Antibody edits at the surface of a DUF4326 protein

The target is a DUF4326 domain-containing protein from Acidobacteria bacterium RBG_16_64_8, possibly a single domain of it: MNAYDGHSIYLPATVVVNLRDAPYDVYIGRAGHGEDGYFGNPFKDGTREENIAKFREWFWRRVNSDREYARCVSQLRGKRLGCFCKPLPCHGDVIAAWLDAPDDPDYGL

The starting binder is an antibody Fv: VH: DVQLQESGPSLVKPSQTLSLTCSVTGDAISIRTWSWIRKFPGNRLEYMGYVSPSGTTYYNPSLKSRISITRDTSKNQYYLDLNSVTTEDTATYYCANAHLQYWGQGTLVTVSA VL: DIVLTQSPATLSVTPGNSVSLSCRASQSVDDYLHWYQQKSHESPRLLIKFAKYLVSGIPSRFSGSGSGTDFTLSINSVETEDFGMYFCQQSEDWPFTFGGGTKLEIK

Co-folded model of the target and the binder:
């Protein structure tokens, strides 16, 4: 069996972009302005770092307990995810990391 | 890449339901928000409503619950039903994504006895 | 509903000249204001999103400015393919609304 570093160079990477100044495929921001926020970060009362940390824990629980949500999130793999936050860190980085994680038995694919 | 095309009748009688289909190619409809827009004679545009990835719908109050937007993700289509039409519903109807970057070609629907 | 008032209703221009089209909102829409071009028998085409961001593939002679209630679409050196209708649209508050349009025509 040949060993690889566990990364597939044939799979497109999932990226997060600022939807104001870049083309994007899927909106991942909060509810408002014509969006229901299905892929958004519901935490907004803390600092950016605190809200992303809360999102990370919440997102992990939801993808493991809500099969329809997990199925929908899986369809985001390899797409340009649009939010208003970039170049600052955002919850989209959590989603992209979850989708693009190599060789993790909890992610599948 | 993403392309939309409206289909349905070009003539509808008053009091009937106007039903249109938008066929989408180039991406799955389940992960985007999709809308219906209409343009009246005289160049007035109206944002009629949209359906989100969660399946939640939002309708312009001007349509007074006459509007229904649904989707069939297995056919990659979404639909407009506008009930109880009058001649004032004569317009060109467009399907589009919610941010109005991708538009169908539009279909003229005339409401006439 | 947020009312968008576009002016002038008709703008006649000789190709090569520059023009500015106005859109004024009845209340603040921050930068949730978008500009569309629609030529005869065509679907609208998005030109500018979020007041000032040029959409990929749109010629650089188009630009947008403004925030809040007053917005401007500028076309430097109008070309013959630019004639048609121009609409602004707000996405700040539901229901989303369009302006009445400005017709850009050859002088």
């Amino acid at each position: 069996m040949n060993a690889y570093d566990g990364h597939s160079i044939y799979l497109p990477a999932t990226v997060v972009v600022n939807l104001r100044d870049a083309p994007y495929d899927v909106y991942i921001g909060r509810a408002g302005h014509g969006e229901d926020g299905y892929f958004g970060n519901p935490f907004k009362d803390g600092t950016r770092e605190e809200n992303i940390a809360k999102f990370r824990e919440w997102f992990w629980r939801r993808v493991n307990s809500d099969r329809e949500y997990a199925r929908c999130v899986s369809q985001l793999r390899g797409k340009r995810l649009g939010c208003f936050c970039k170049p600052l860190p955002c919850h989209g980085d959590v989603i992209a990391a979850w989708l693009d994680a190599p060789d993790d038995p909890d992610y599948g694919l | 890449d993403v392309q939309l095309q409206e289909s349905g009748p070009s003539l509808v009688k008053p009091s009937q339901t106007l039903s249109l289909t938008c066929s989408v190619t180039g991406d799955a409809i389940s992960i985007r928000t999709w809308s219906w827009i209409r343009k009246f004679p005289g160049n007035r545009l109206e944002y009629m409503g949209y359906v989100s990835p969660s399946g939640t719908t939002y309708y312009n109050p001007s349509l007074k619950s006459r509007i229904s937007i649904t989707r069939d993700t297995s056919k990659n289509q979404y639909y407009l039903d506008l009930n109880s039409v009058t001649t004032e519903d004569t317009a060109t109807y467009y399907c589009a994504n919610a941010h109005l970057q991708y538009w169908g070609q539009g279909t003229l629907v005339t409401v006439s006895a | 509903d947020i009312v968008l008032t576009q002016s002038p209703a008709t703008l006649s221009v000789t190709p090569g000249n520059s023009v500015s089209l106005s859109c004024r909102a009845s209340q603040s829409v921050d930068d949730y204001l978008h500009w569309y071009q629609q030529k005869s028998h065509e679907s609208p085409r998005l030109l500018i999103k979020f007041a000032k961001y040029l959409v990929s593939g749109i010629p650089s002679r188009f630009s947008g400015s403004g925030s809040g209630t007053d917005f401007t679409l500028s076309i430097n050196s109008v070309e013959t393919e630019d004639f048609g209708m121009y609409f602004c649209q707000q996405s700040e508050d539901w229901p989303f609304t369009f302006g009445g349009g400005t017709k850009l025509e050859i002088k």

The site consists mostly of target loops, including Leu19 to Tyr27, His33 to Asp36, Tyr38, Phe39, Lys79 and Phe84, with a helical patch at Arg71, Cys72, Gln75 and Leu76. The heavy chain faces the helical patch and the acidic Asp25, Glu35 and Asp36, while the light chain covers Leu19 to Ala22, His33 and Phe84. Residues are numbered sequentially along each chain, not by an antibody convention.

Every structure and binding effect described here is computed, and none has been measured. Each mutant is made from, and compared with, the best design so far, called the reference.

Mutant 1. Heavy-chain I31W with light-chain F96N is far less likely to bind, by the model. In the reference, heavy-chain Ile31 in CDR-H1 nestles against the target's Val26, Gln75, Leu76 and Lys79, and light-chain Phe96 in CDR-L3 covers its His33 and Gly34. The mutant cannot be placed on the target reliably, so its contacts are unknown. Tryptophan may crowd one patch while asparagine leaves the other uncovered, but the effects cannot be separated.

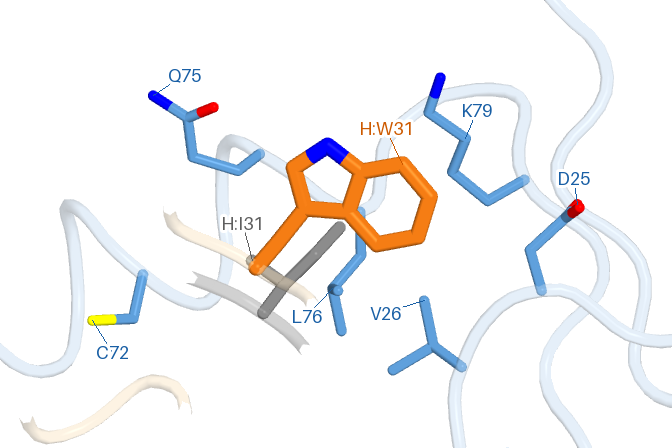
Heavy-chain I31W near target Val26, Gln75, Leu76 and Lys79, with the old side chain in gray, the new one in orange and target residues in blue. Only one of the repeated predictions is pictured each time, with dashes for its possible hydrogen bonds; the discussion ignores those that don't recur across predictions.

Mutant 2. Light-chain Y53L, in CDR-L2, is predicted to weaken binding. The tyrosine lies against the target's Arg20 and Asp21, whereas leucine reaches only Arg20. Nearby, light-chain Lys49 loses its hydrogen bond to the backbone of target Ala22. A broad ring probably spans this loop better than a shorter, branched side chain.

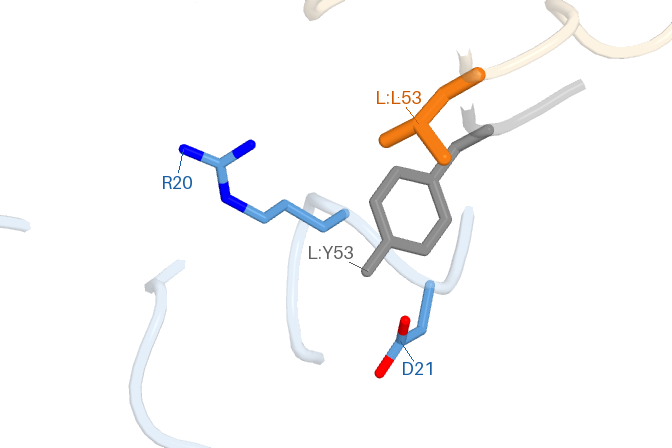
Light-chain Y53L beside target Arg20 and Asp21.

Mutant 3. Combining heavy-chain S54Y with light-chain Y53F makes binding less likely, by the model. In CDR-H2, heavy-chain Ser54 hydrogen-bonds to target Asp36; tyrosine makes a backbone hydrogen bond instead and rests against target Asp36 and Tyr38. Light-chain Phe53 retains the contacts with target Arg20 and Asp21. A small hydroxyl suits a carboxylate, so losing the serine may be the cost, though the missing light-chain hydroxyl could also matter.

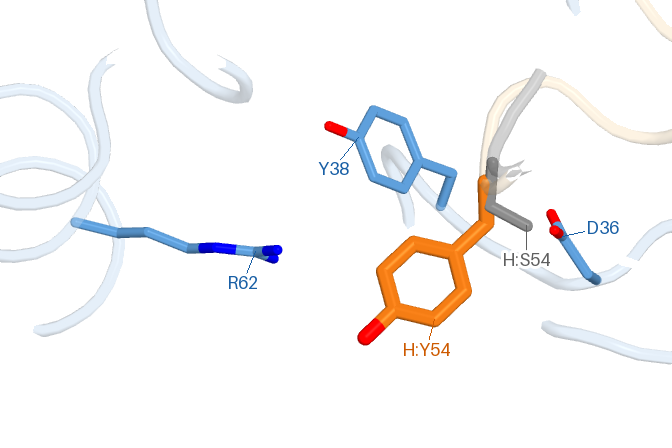
Heavy-chain S54Y with target Asp36, Tyr38 and Arg62.

Mutant 4. Heavy-chain I31H with light-chain Y32S is predicted to weaken binding sharply. The first edit puts a polar ring where isoleucine meets target Val26 and Leu76. The second removes the CDR-L1 ring that leans on target His33. No dependable bound structure emerges, and either loss of nonpolar contact could be responsible.

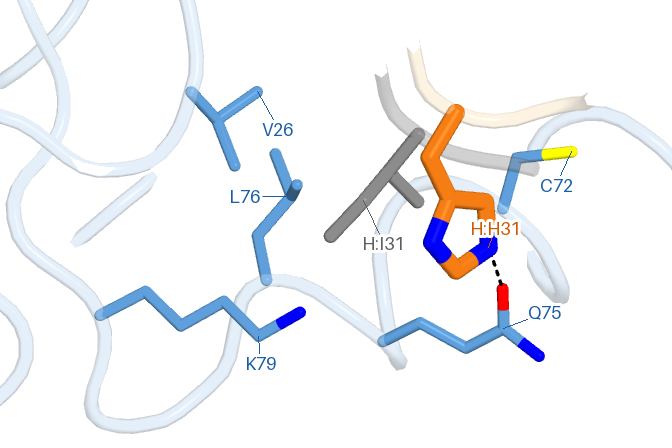
Heavy-chain I31H among target Val26, Cys72, Gln75, Leu76 and Lys79.

Mutant 5. Light-chain E92N, in CDR-L3, leaves predicted binding about the same. The glutamate's hydrogen bond to target His33 gives way to a backbone hydrogen bond, and light-chain Ser91 adds another. The histidine still has polar partners, which may be why the charge seems dispensable. The edit is not kept.

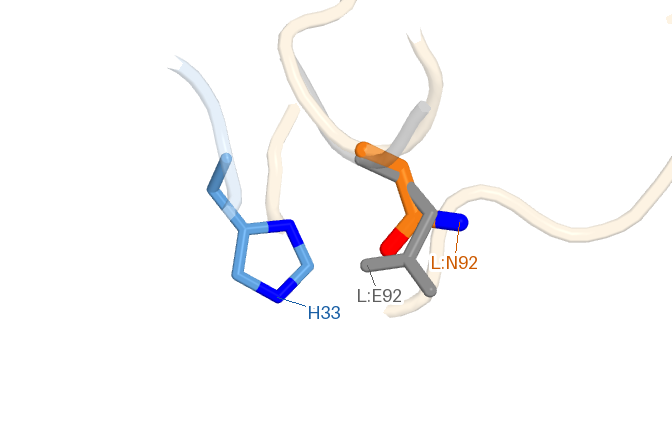
Light-chain E92N next to target His33.

Mutant 6. With light-chain S91Y, binding is about as likely as before, by the model. This CDR-L3 serine only grazes target His33, while tyrosine settles against it. Light-chain Tyr32 and Phe96 already flank that histidine, so another ring may add little. The reference stands.

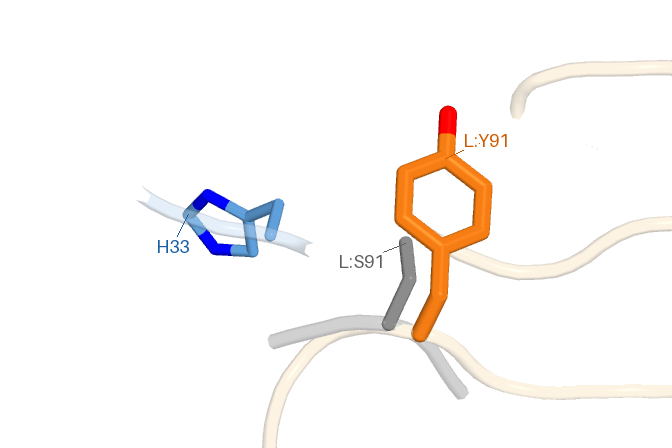
Light-chain S91Y next to target His33.

Mutant 7. Heavy-chain D27W, in CDR-H1, makes little difference to predicted binding. The salt bridge to target Lys79 disappears, and tryptophan merely brushes target Tyr24 and Asp25. Heavy-chain Ile31 also loses touch with target Leu76 and Lys79, and heavy-chain Arg32 stops packing against target Asp25. Light-chain Glu92 gains a backbone hydrogen bond to target His33, but the contacts do not really explain why the losses are tolerated. The edit is dropped.

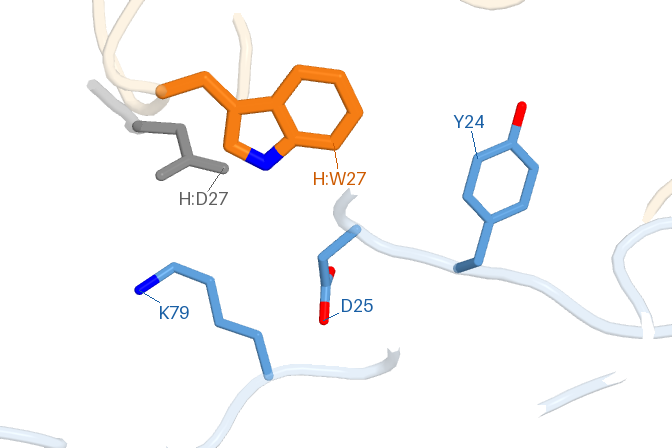
Heavy-chain D27W with target Tyr24, Asp25 and Lys79.

Mutant 8. Heavy-chain S52G, in CDR-H2, is predicted to strengthen binding. Serine both hydrogen-bonds to and presses against target Asp36, which glycine hardly reaches. In exchange, neighbouring heavy-chain Pro53 gains contact with target Phe39. Removing the side chain plausibly lets the loop settle closer to this aromatic surface, so a hydrogen bond can be worth giving up. This mutant becomes the reference.

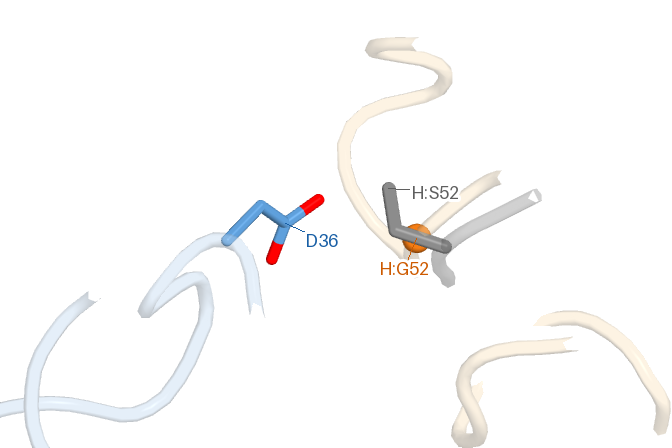
Heavy-chain S52G beside target Asp36.

Mutant 9. The model makes heavy-chain G52D much less likely to bind. Where glycine leaves room, aspartate pushes against target Asp36, bringing negative charges together. Heavy-chain Pro53 also loses target Phe39. Repulsion and added bulk probably both contribute.

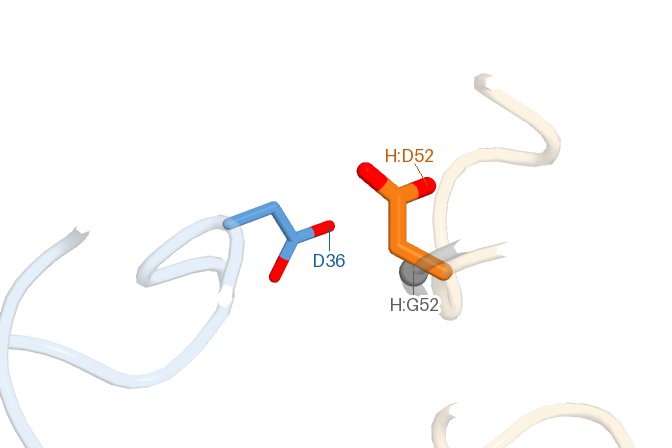
Heavy-chain G52D beside target Asp36.

Mutant 10. Heavy-chain G52Q/S54N is predicted to weaken binding greatly. Gln52 lies against target Asp36 and hydrogen-bonds to the backbone of target Gly34. Asn54 preserves the hydrogen bonds to Asp36 and packs against it, but lacks the contact with target Tyr38 that Ser54 makes in this reference. Heavy-chain Pro53 again parts from target Phe39. That fits a need for space at position 52, even with a neutral side chain, although the asparagine may share the blame.

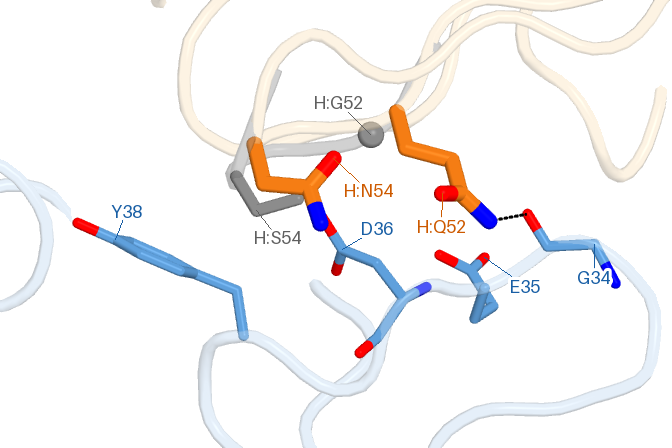
Heavy-chain G52Q/S54N with target Gly34, Glu35, Asp36 and Tyr38.

Mutant 11. Heavy-chain I31W, this time alone, is far less likely to bind, by the model. In the current reference, Ile31 fits among the target's Val26, Phe39, Cys72, Gln75, Leu76 and Lys79. Tryptophan keeps only Phe39, Gln75 and Leu76. The larger residue thus touches less of the target, probably because its rigid rings cannot enter this largely hydrophobic hollow. This edit may also have been enough to account for mutant 1.

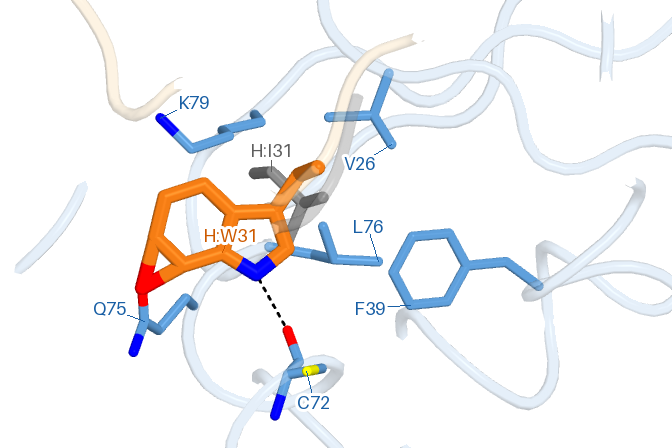
Heavy-chain I31W among target Val26, Phe39, Cys72, Gln75, Leu76 and Lys79.

Mutant 12. For heavy-chain D27Y, the prediction is weaker binding. The salt bridge to target Lys79 is traded for packing against target Asp25 and a hydrogen bond to its backbone. Tryptophan gave up the same bridge without a clear penalty in an earlier reference, so its loss is at best a partial explanation. Neither aromatic residue improves on aspartate.

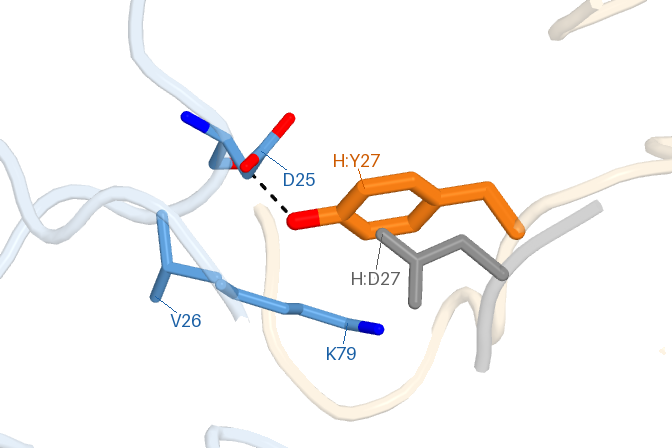
Heavy-chain D27Y with target Asp25, Val26 and Lys79.

Mutant 13. Heavy-chain Y50I with light-chain K49L is predicted to weaken binding. In CDR-H2, isoleucine touches target Gly34 as the tyrosine does. Light-chain Lys49, a framework residue, hydrogen-bonds to the backbone at target Leu19 and Ala22, but leucine has no side-chain donor and scarcely reaches Leu19. Heavy-chain His99 in CDR-H3 also shifts its packing from target Glu35 to Tyr24. The lost hydrogen bonds are the most evident cost, though neither edit is tested alone.

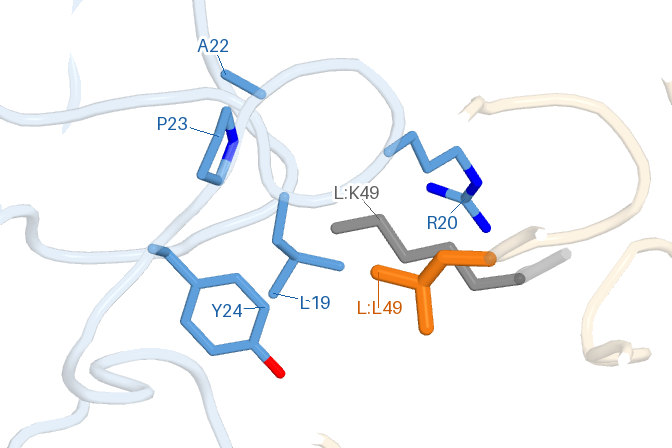
Light-chain K49L along target Leu19, Arg20, Ala22, Pro23 and Tyr24.

Mutant 14. Heavy-chain S30A, in CDR-H1, leaves the modelled likelihood of binding essentially unchanged. Serine's hydrogen bond to target Gln75 is lost, and alanine only skims target Cys72 and Gln75. Water may satisfy the glutamine about as well as serine does. The reference keeps its serine.

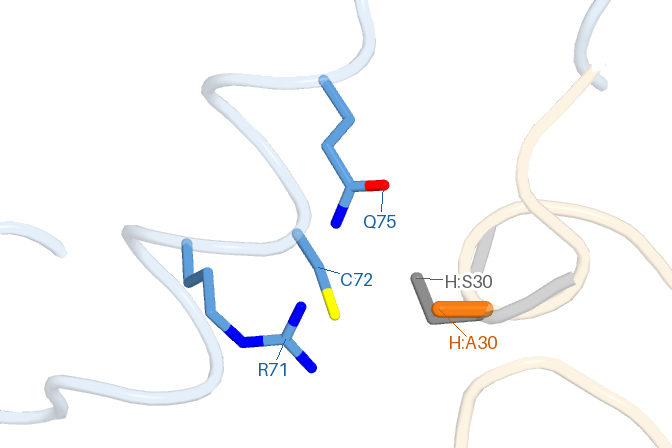
Heavy-chain S30A near target Arg71, Cys72 and Gln75.

Mutant 15. Light-chain Y32F/S91D is more likely to bind, by the model. Phe32 keeps the tyrosine's contact with target His33 and adds target Phe84. Asp91 forms a backbone hydrogen bond to His33, which serine only grazed, while light-chain Glu92 gives up its own bond to it. Heavy-chain Tyr58 also comes to rest on target Asp36. A less polar ring may suit Phe84, and an acid may suit the histidine's surroundings, but neither edit can be credited separately. Both pass into the new reference.

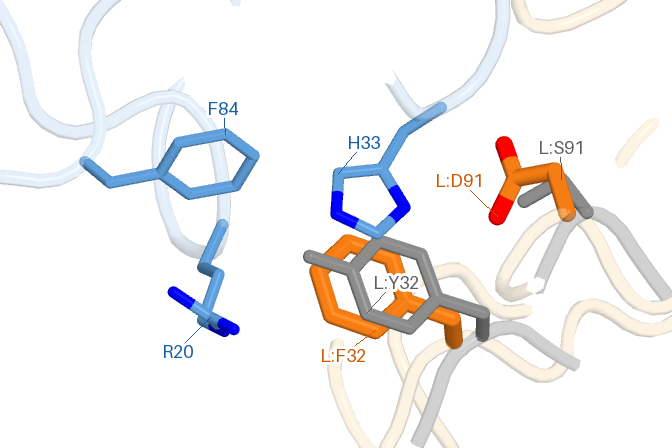
Light-chain Y32F/S91D with target Arg20, His33 and Phe84.

Mutant 16. Predicted binding holds about level with heavy-chain I31V. Valine, a carbon smaller, lets go of target Val26 and Lys79 but retains Phe39, Cys72, Gln75 and Leu76. Tryptophan also lost Val26 and Lys79 and fared far worse, which suggests that a compact shape matters more than those particular contacts. Isoleucine stays.

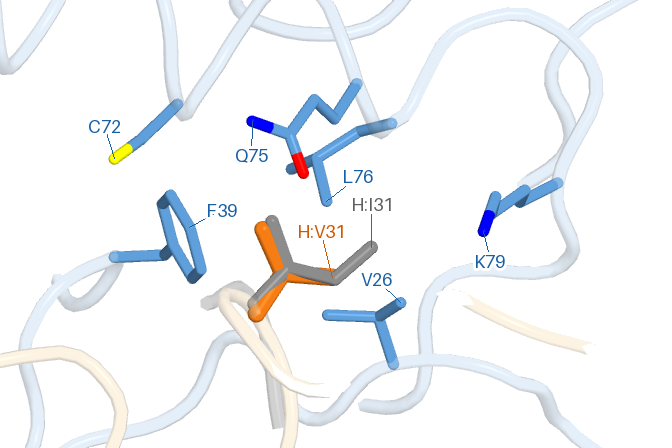
Heavy-chain I31V among target Val26, Phe39, Cys72, Gln75, Leu76 and Lys79.

Mutant 17. Heavy-chain A28I with light-chain F50V is predicted to weaken binding substantially. In CDR-H1, Ile28 packs against target Gln75, which alanine hardly meets, but neighbouring heavy-chain Asp27 loses its salt bridge to target Lys79. In CDR-L2, Phe50 spans target Leu19, Arg20 and Phe84, whereas valine reaches only Arg20. Light-chain Asp91 gains some packing on target His33. Uncovering the hydrophobic Leu19 and Phe84 is a plausible cause, though the heavy-chain edit may contribute.

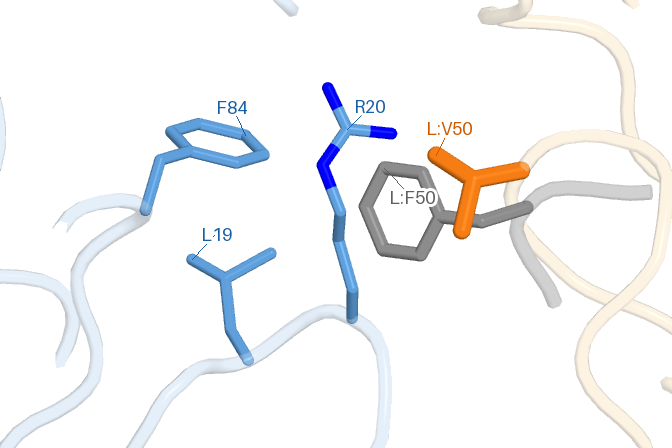
Light-chain F50V with target Leu19, Arg20 and Phe84.

The best design overall is mutant 15, carrying heavy-chain S52G and light-chain Y32F/S91D. The model finds it far more likely to bind than the starting antibody and is confident in its interface.

Its sequence is: VH: DVQLQESGPSLVKPSQTLSLTCSVTGDAISIRTWSWIRKFPGNRLEYMGYVGPSGTTYYNPSLKSRISITRDTSKNQYYLDLNSVTTEDTATYYCANAHLQYWGQGTLVTVSA VL: DIVLTQSPATLSVTPGNSVSLSCRASQSVDDFLHWYQQKSHESPRLLIKFAKYLVSGIPSRFSGSGSGTDFTLSINSVETEDFGMYFCQQDEDWPFTFGGGTKLEIK

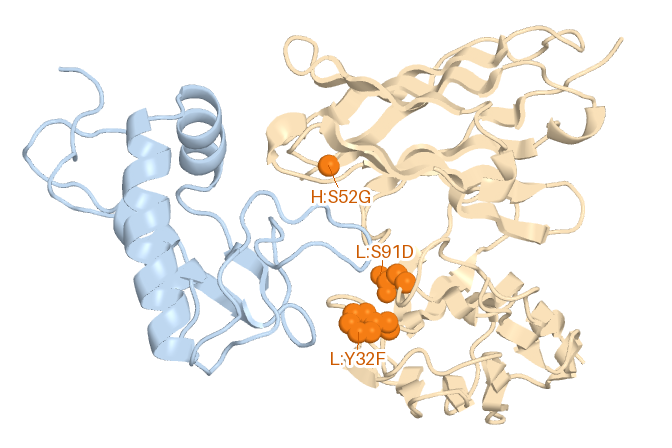
The whole final complex, with the target in pale blue, the binder in pale orange and side chains that differ from the start as orange spheres.

On the heavy chain, the predictions favor a compact, branched hydrophobic residue at position 31, isoleucine or valine, facing target Phe39, Cys72 and Leu76. They favor glycine at 52, apparently letting Pro53 reach target Phe39, with Ser54 retained as a partner for target Asp36. Asp27 complements target Lys79, although the evidence for needing it is mixed, and the hydroxyl at position 30 appears optional.

On the light chain, they favor Phe32 together with Asp91 around target His33, and an aromatic ring at 53 over target Arg20 and Asp21. Evidence from paired edits only also supports keeping Phe50 against target Leu19 and Phe84, and Lys49 as a donor to the target backbone. The best design further retains heavy-chain Arg32, Thr33 and His99 as polar partners for target Asp25, Glu35 and Tyr24, and light-chain Asp31 opposite target Arg20, none of them edited here.

Above all, the predictions argue against bulky rings at heavy-chain 31 and against an acid or a long side chain at heavy-chain 52. They also discourage shrinking the light-chain aromatic residues that cover the target's loops.